The binder covers a patch of a DUF72 domain-containing protein where a helix bearing charged and polar side chains runs into a loop, flanked by other loops and the end of the chain. The binder is a nanobody, and all three of its CDR loops reach this surface.

Target sequence: RYAARLGSVEINTSFYRPHLPTTYARWACSVPTYFRFAVKLPRTITHELRLEGCEDALDAFLGQCQHLGDRLGCLLVQLPPSLAHDASRDRCFFEYLRQRHAGHVAVEPRHASWQAAQSMLMDLCI

Starting nanobody: DVQLVESGGGLVQPGGSLRLSCAASGDTSGIIRMGWYRQAPGKQRELVATILRSGSPRYADSVKGRFTISRDNAKNTVYLQMNSLRPEDTAVYYCNAAAPRLYGPGIQYWGQGTLVTVSS

Predicted structure:
Amino acid sequence: RYAARLGSVEINTSFYRPHLPTTYARWACSVPTYFRFAVKLPRTITHELRLEGCEDALDAFLGQCQHLGDRLGCLLVQLPPSLAHDASRDRCFFEYLRQRHAGHVAVEPRHASWQAAQSMLMDLCI
Amino acid sequence: DVQLVESGGGLVQPGGSLRLSCAASGDTSGIIRMGWYRQAPGKQRELVATILRSGSPRYADSVKGRFTISRDNAKNTVYLQMNSLRPEDTAVYYCNAAAPRLYGPGIQYWGQGTLVTVSS
């Protein structure tokens, strides 16, 4: 599933499988300079590991998708409906991410407890 | 735009200490991460330490336990306390700041660098 907008598209296949850095680079070169991609984090990070102990997976993902360069619009962190907010787990995950990625990050929580995460996300510019 | 001004470099003997400072000015409200990188002659620039606005630090393995990064958010200033200095720490130390921009991986700002020499 993807959302089409004027000059942008969401990459959802990254949720299901990794892509080579050269694949991301080719996608960047195949679109006009104003075009932007939203790239969904792998389900391994969000659904299987549930934001815990995922440093290696996140490092690999960032090393792949950052080859989009300026065509990278944002990273999308879509969370499972069953994942409740845990203050220390979630801060640890997003701090690790922010140490390695300064671009836009969008979080799509689906559990009501994430209303309590607002200040933490604002502190990290998410 | 953001300007970064480093200070505190100099000549020090092995085992000595130095404290580096970096003050950020300009449109600093978007800065999410500040830190220090270094470049020795003939080598690539490498991470030394970075710190988030929250105060959460990251260190290169080669400096863990010897260097401490801290920041004063009110002054938009980051500090690097360097202890137990070794000759291999000799390098130009660059302040770095990172902020999101409308698109891409974000934008980084760099200072002009301050020389640290560790020599007998």
């Amino acid at each position: 599933r993807y959302a089409a907008r004027l000059g942008s598209v969401e990459i959802n296949t990254s949720f299901y499988r990794p892509h080579l850095p050269t694949t991301y680079a080719r996608w960047a070169c195949s679109v006009p300079t104003y075009f932007r991609f939203a790239v969904k984090l792998p389900r391994t990070i969000t659904h299987e590991l549930r934001l815990e102990g995922c440093e290696d997976a996140l490092d690999a993902f960032l090393g792949q998708c950052q080859h989009l360069g300026d065509r990278l619009g944002c990273l999308l962190v879509q969370l499972p409906p069953s994942l409740a907010h845990d203050a220390s787990r979630d801060r640890c995950f997003f701090e690790y991410l922010r140490q390695r990625h300064a671009g836009h990050v969008a979080v799509e929580p689906r559990h009501a407890s994430w209303q309590a995460a607002q200040s933490m996300l604002m502190d990290l510019c998410i | 735009d953001v300007q970064l001004v480093e200070s505190g470099g100099g000549l020090v003997q092995p085992g000595g200490s130095l404290r580096l400072s970096c003050a950020a000015s300009g449109d600093t409200s978007g800065i999410i991460r500040m830190g220090w990188y270094r470049q020795a002659p003939g080598k690539q620039r490498e991470l030394v330490a970075t710190i988030l606005r929250s105060g959460s630090p990251r260190y290169a393995d080669s400096v863990k336990g010897r260097f401490t990064i801290s920041r004063d958010n009110a002054k938009n200033t980051v500090y690097l306390q360097m202890n137990s200095l070794r000759p291999e720490d000799t390098a130009v130390y660059y302040c770095n700041a990172a902020a999101p921009r409308l698109y891409g991986p974000g934008i980084q700002y760099w200072g002009q660098g301050t020389l640290v020499t560790v020599s007998s």

Residues are numbered sequentially along each chain, not by an antibody convention. All structures and binding effects here are computed, and would need confirming by experiment. Each design makes one or more swaps in the baseline, the best design so far.

## Design 1: Ser56→Asn

With Ser56→Asn in CDR2, predicted association with the target improves. Serine hydrogen-bonds to target Glu95 and, through its backbone, to target Gln99. Asparagine keeps these bonds, adds a side-chain bond to Gln99 and packs against Glu95. Its longer amide probably bridges these neighbours on the helix better. This becomes the baseline.

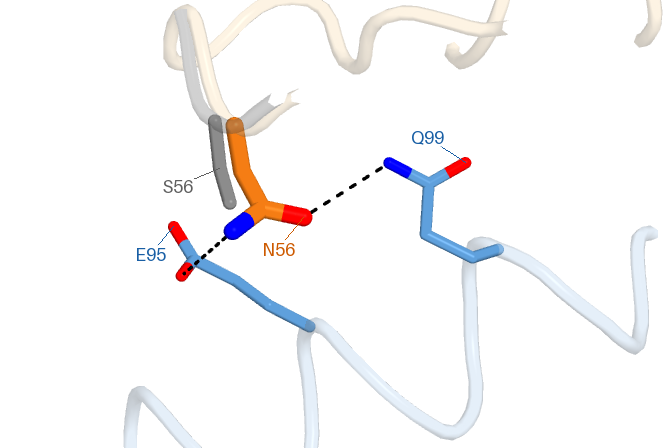
Ser56→Asn beside target Glu95 and Gln99, with the old side chain gray, the new one orange and target residues blue. Only one of the repeated predictions is pictured each time, with dashes for its possible hydrogen bonds; the description keeps to bonds found in a majority of the models.

## Design 2: Ile32→Trp

Ile32→Trp in CDR1 amounts to a large loss for predicted binding. Isoleucine rests against target Arg98, Ala102 and Cys125. The variant cannot be placed reliably on the target, so its contacts are unknown, but the indole may be too bulky for this site.

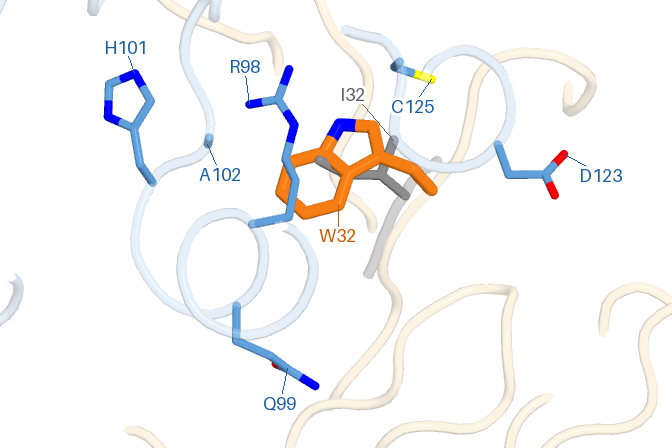
Ile32→Trp near target Arg98, Ala102 and Cys125.

## Design 3: Arg58→Pro/Pro105→Gln

Between the baseline and Arg58→Pro/Pro105→Gln, the better predicted binder is by far the baseline. In CDR2, Arg58 bonds to the backbone of target Gln99 and lies against Gln99 and Arg100, despite the latter's like charge. In CDR3, Pro105 shares a backbone hydrogen bond with target Gly103. The variant yields no trustworthy complex. Adding or removing proline can reshape a backbone, and either swap could be responsible.

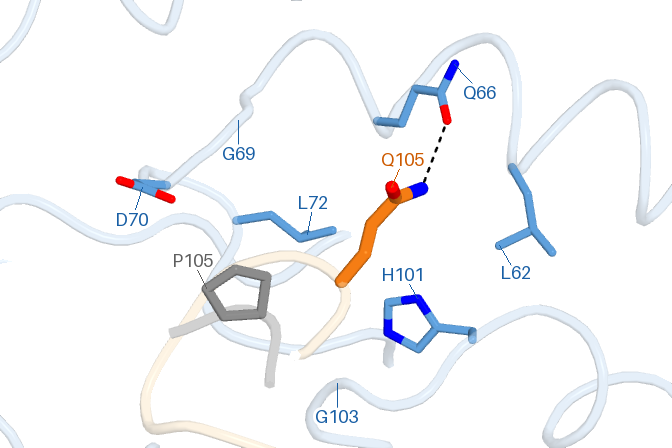
Pro105→Gln near target Asp70, Leu72 and Gly103.

## Design 4: Ser54→Thr/Ala99→Val

For Ser54→Thr/Ala99→Val, predicted affinity is improved. In CDR2, threonine keeps serine's hydrogen bond to target Glu95 and, with an extra methyl group, also meets target Asp123 and Leu124. In CDR3, valine only grazes target Ala102, as alanine does.

Elsewhere, binder Pro100 gains contact with target Cys125, binder Ile32 leaves target Ala102, and the backbones of binder Arg101 and Leu102 lose their bonds to target His104. Threonine's packing is a plausible benefit, but neither swap is tested alone. Both enter the baseline.

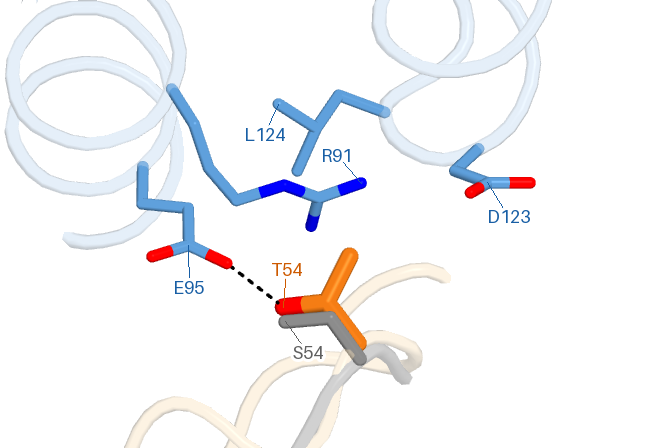
Ser54→Thr beside target Glu95, Asp123 and Leu124.

## Design 5: Ile32→Leu

Once Ile32→Leu is made, the nanobody is expected to bind more tightly. In the current baseline, isoleucine packs only against target Cys125, whereas leucine also reaches target Arg98, Ala102 and Leu124. The side chains are isomers, so the benefit probably comes from shape. Binder Pro105 loses its backbone bond to target Gly103, but the swap is carried forward.

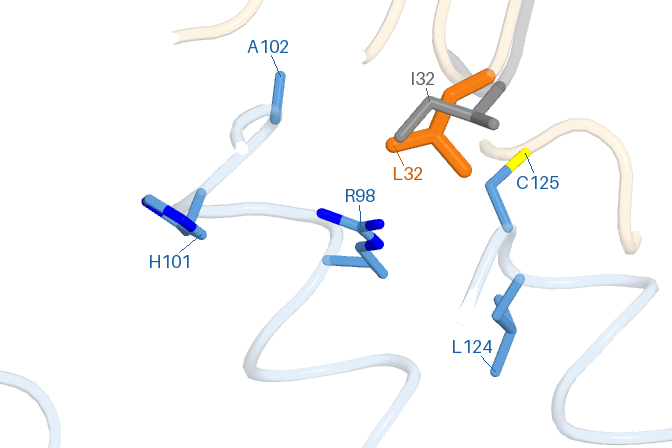
Ile32→Leu among target Arg98, Ala102, Leu124 and Cys125.

## Design 6: Leu102→Pro

With Leu102→Pro in CDR3, modelled association seems to hold. Leucine lies against target His104, while proline only brushes it, suggesting that this packing contributes little. The baseline keeps leucine.

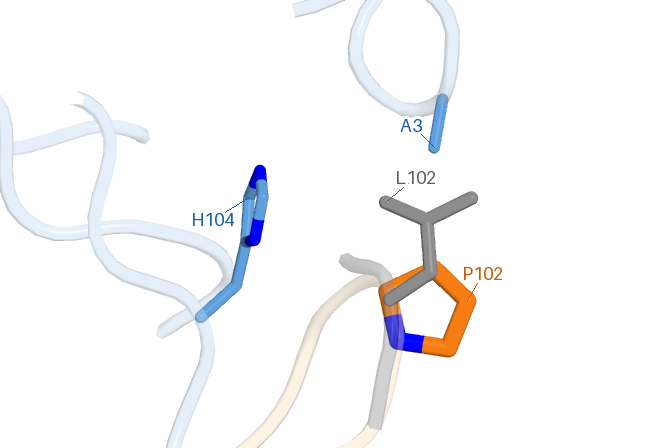
Leu102→Pro near target Ala3 and His104.

## Design 7: Pro105→Phe

Pro105→Phe makes little difference to predicted binding. Proline's contact with target Asp70 gives way to phenylalanine's with target Gln66, Gly69 and Leu72. Binder Arg101 gains a salt bridge to Asp70 and a backbone bond to target His104, and binder Tyr103 settles against target Arg36. Binder Gly104 loses its backbone bond to target Gly73. Gains and losses may cancel, and the baseline stands.

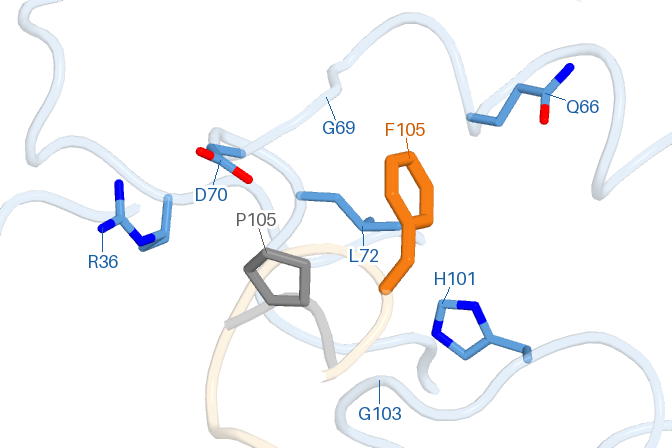
Pro105→Phe near target Gln66, Gly69, Asp70 and Leu72.

## Design 8: Arg33→His/Leu52→Phe

Of the baseline and Arg33→His/Leu52→Phe, the baseline is computed to bind far better. In CDR1, Arg33 hydrogen-bonds to the backbone of target Arg98 and Gln99. In CDR2, Leu52 lies across target Glu95, Arg98 and Gln99. No dependable arrangement emerges for the variant. Histidine may fall short of the backbone, or phenylalanine may crowd the helix; their effects cannot be separated.

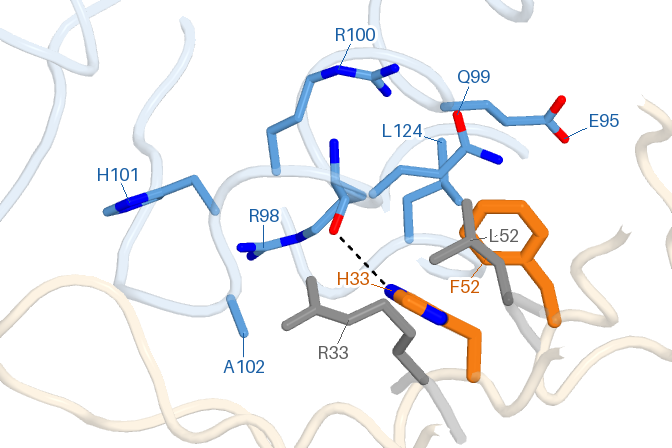
Arg33→His/Leu52→Phe beside target Glu95, Arg98 and Gln99.

## Design 9: Gly106→Arg

For Gly106→Arg in CDR3, predicted affinity is severely compromised. Glycine makes only glancing contact with target Ala102 and Gly103, and the variant's position on the target is uncertain. There may be no room for a long side chain, or the loop may need glycine's backbone freedom.

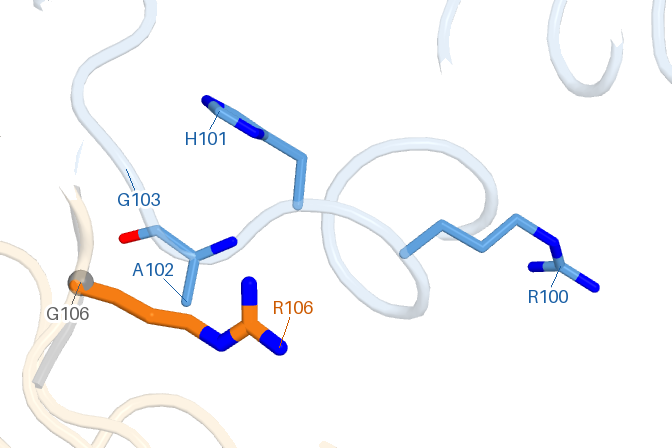
Gly106→Arg, with the variant laid onto the baseline's pose, near target Ala102 and Gly103.

## Design 10: Asn56→Tyr

Once Asn56→Tyr is introduced, the nanobody is predicted to bind far more loosely. Tyrosine packs against target Glu95 and Gln99 and keeps the backbone bond to Gln99, but asparagine's side-chain hydrogen bonds to both disappear. Binder Tyr103 gains packing with target Arg36, while binder Gly104 loses its bond to target Gly73. Aromatic packing apparently cannot replace the polar bonds that serine or asparagine provides here.

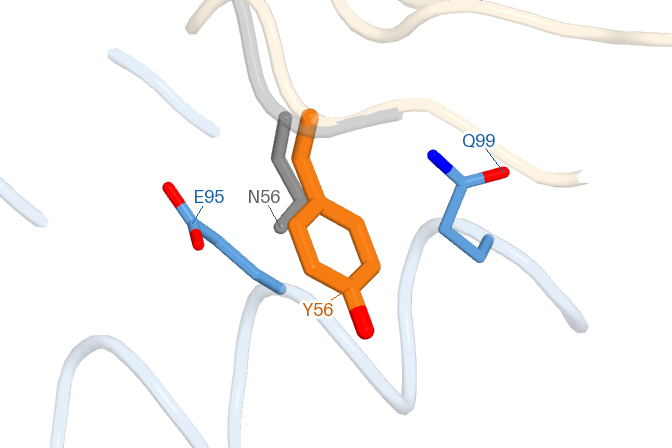
Asn56→Tyr beside target Glu95 and Gln99.

## Design 11: Ala98→Leu

With Ala98→Leu in CDR3, computed association deteriorates. Alanine scarcely reaches target Ala102. Leucine packs against it, but binder Leu32 loses its own contact there. The larger side chain seems to compete with a neighbour that is already well placed.

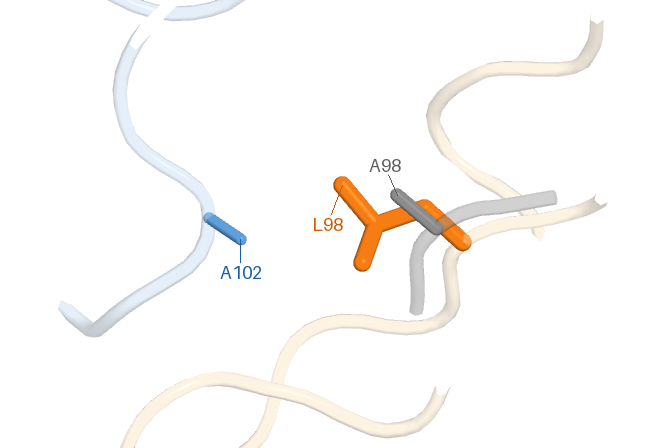
Ala98→Leu beside target Ala102.

## Design 12: Leu52→Ile

Leu52→Ile counts as a loss for predicted binding. Both isomers touch target Glu95, Arg98 and Gln99, but the bonds around Gln99 change. Binder Thr50 gains one through its backbone, while the side chains of binder Asn56 and Arg58 lose theirs. Branching closer to the backbone may disturb these neighbours.

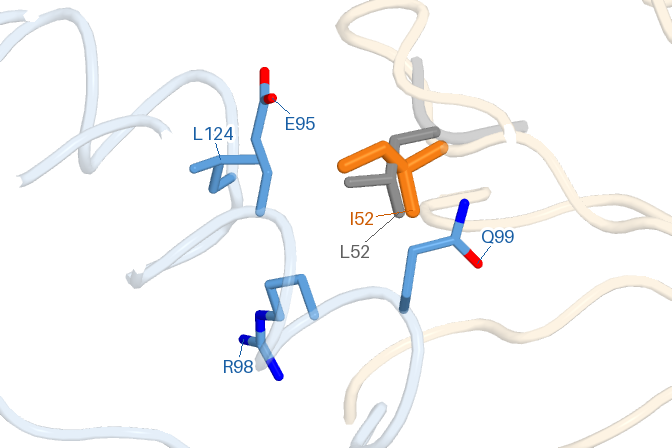
Leu52→Ile beside target Glu95, Arg98 and Gln99.

## Design 13: Leu32→Phe/Leu52→Phe

Between the baseline and Leu32→Phe/Leu52→Phe, the baseline is much the better predicted binder. Both leucines lean on target Arg98, with Leu32 extending toward target Cys125 and Leu52 toward target Glu95. The variant has no reliable placement. Crowding would fit the earlier aromatic swaps at these positions, although neither phenylalanine is tested alone.

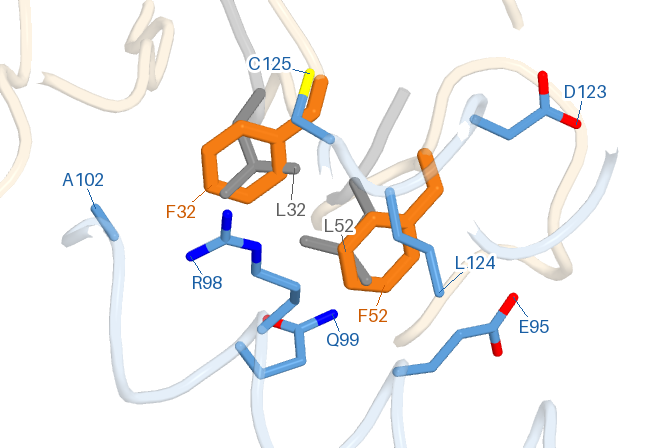
Leu32→Phe/Leu52→Phe near target Glu95, Arg98, Gln99 and Cys125.

## Design 14: Ala98→Phe

For Ala98→Phe, modelled affinity is greatly reduced. The ring presses on target Ala102, which alanine only skims, and binder Leu32 again loses that contact. Binder Arg33 also stops packing against target Gln99, and binder Gly104 loses its bond to target Gly73. From alanine to leucine to phenylalanine, disruption appears to grow with size.

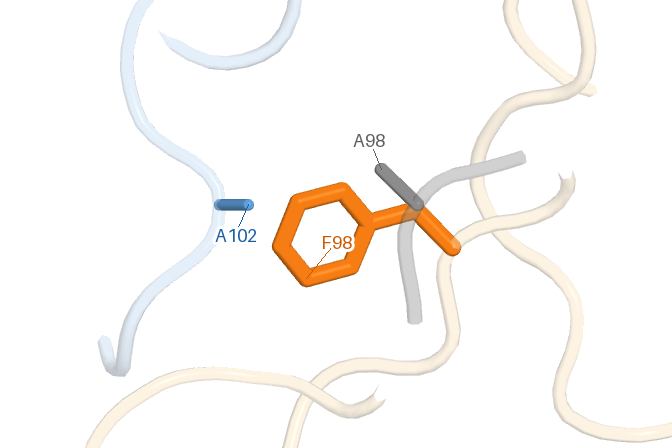
Ala98→Phe beside target Ala102.

## Design 15: Thr50→Gln/Thr54→Arg

Once Thr50→Gln/Thr54→Arg is made in CDR2, the nanobody is expected to bind more loosely. Gln50 retains threonine's hydrogen bond to target Gln99 and also bonds to its backbone. Arg54 forms a salt bridge with target Asp123, but gives up the bond to target Glu95 and the packing with target Leu124. Binder Arg53 also loses its bond to the Asp123 backbone. The losses seem to outweigh the gains, though neither swap can be singled out.

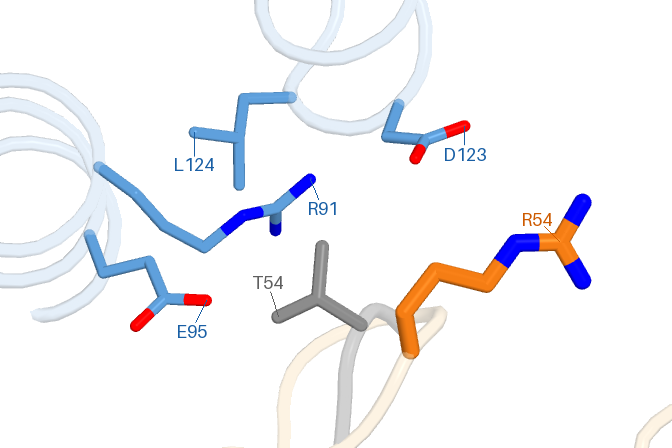
Thr54→Arg near target Glu95, Asp123 and Leu124.

## The resulting binder

The best overall is Design 5, which carries Ile32→Leu/Ser54→Thr/Ser56→Asn/Ala99→Val. It is predicted to bind far better than the starting nanobody, and its interface is modelled with confidence.

Final sequence: DVQLVESGGGLVQPGGSLRLSCAASGDTSGILRMGWYRQAPGKQRELVATILRTGNPRYADSVKGRFTISRDNAKNTVYLQMNSLRPEDTAVYYCNAAVPRLYGPGIQYWGQGTLVTVSS

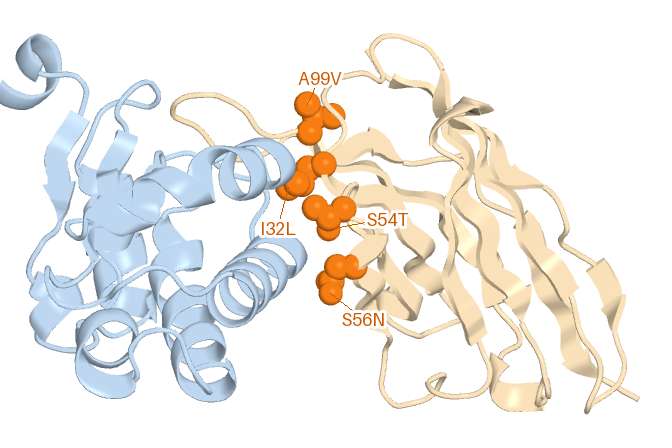
The final complex, with the target pale blue, the binder pale orange and side chains that differ from the start as orange spheres.

The predictions favor a binder that grips the target helix at Glu95, Arg98 and Gln99 with aliphatic packing surrounded by hydrogen bonds. Binder positions 32 and 52 supply the packing, and both prefer leucine to isoleucine. Compact polar side chains supply bonds, notably Asn56, along with Thr50 and Thr54, the last favored in company with binder Val99. Binder Arg33 and Arg58 reach the helix backbone, while Arg53 bonds to the backbone of target Met122 and Asp123.

CDR3 adds backbone bonds through Tyr103 and Gly104, and tolerates proline at 102 or phenylalanine at 105 without clear benefit. The predictions favor keeping binder Ala98 and Gly106 small. They disfavor aromatic rings at binder positions 32 and 56, and possibly 52, as well as new contacts that come at the expense of existing hydrogen bonds to the helix.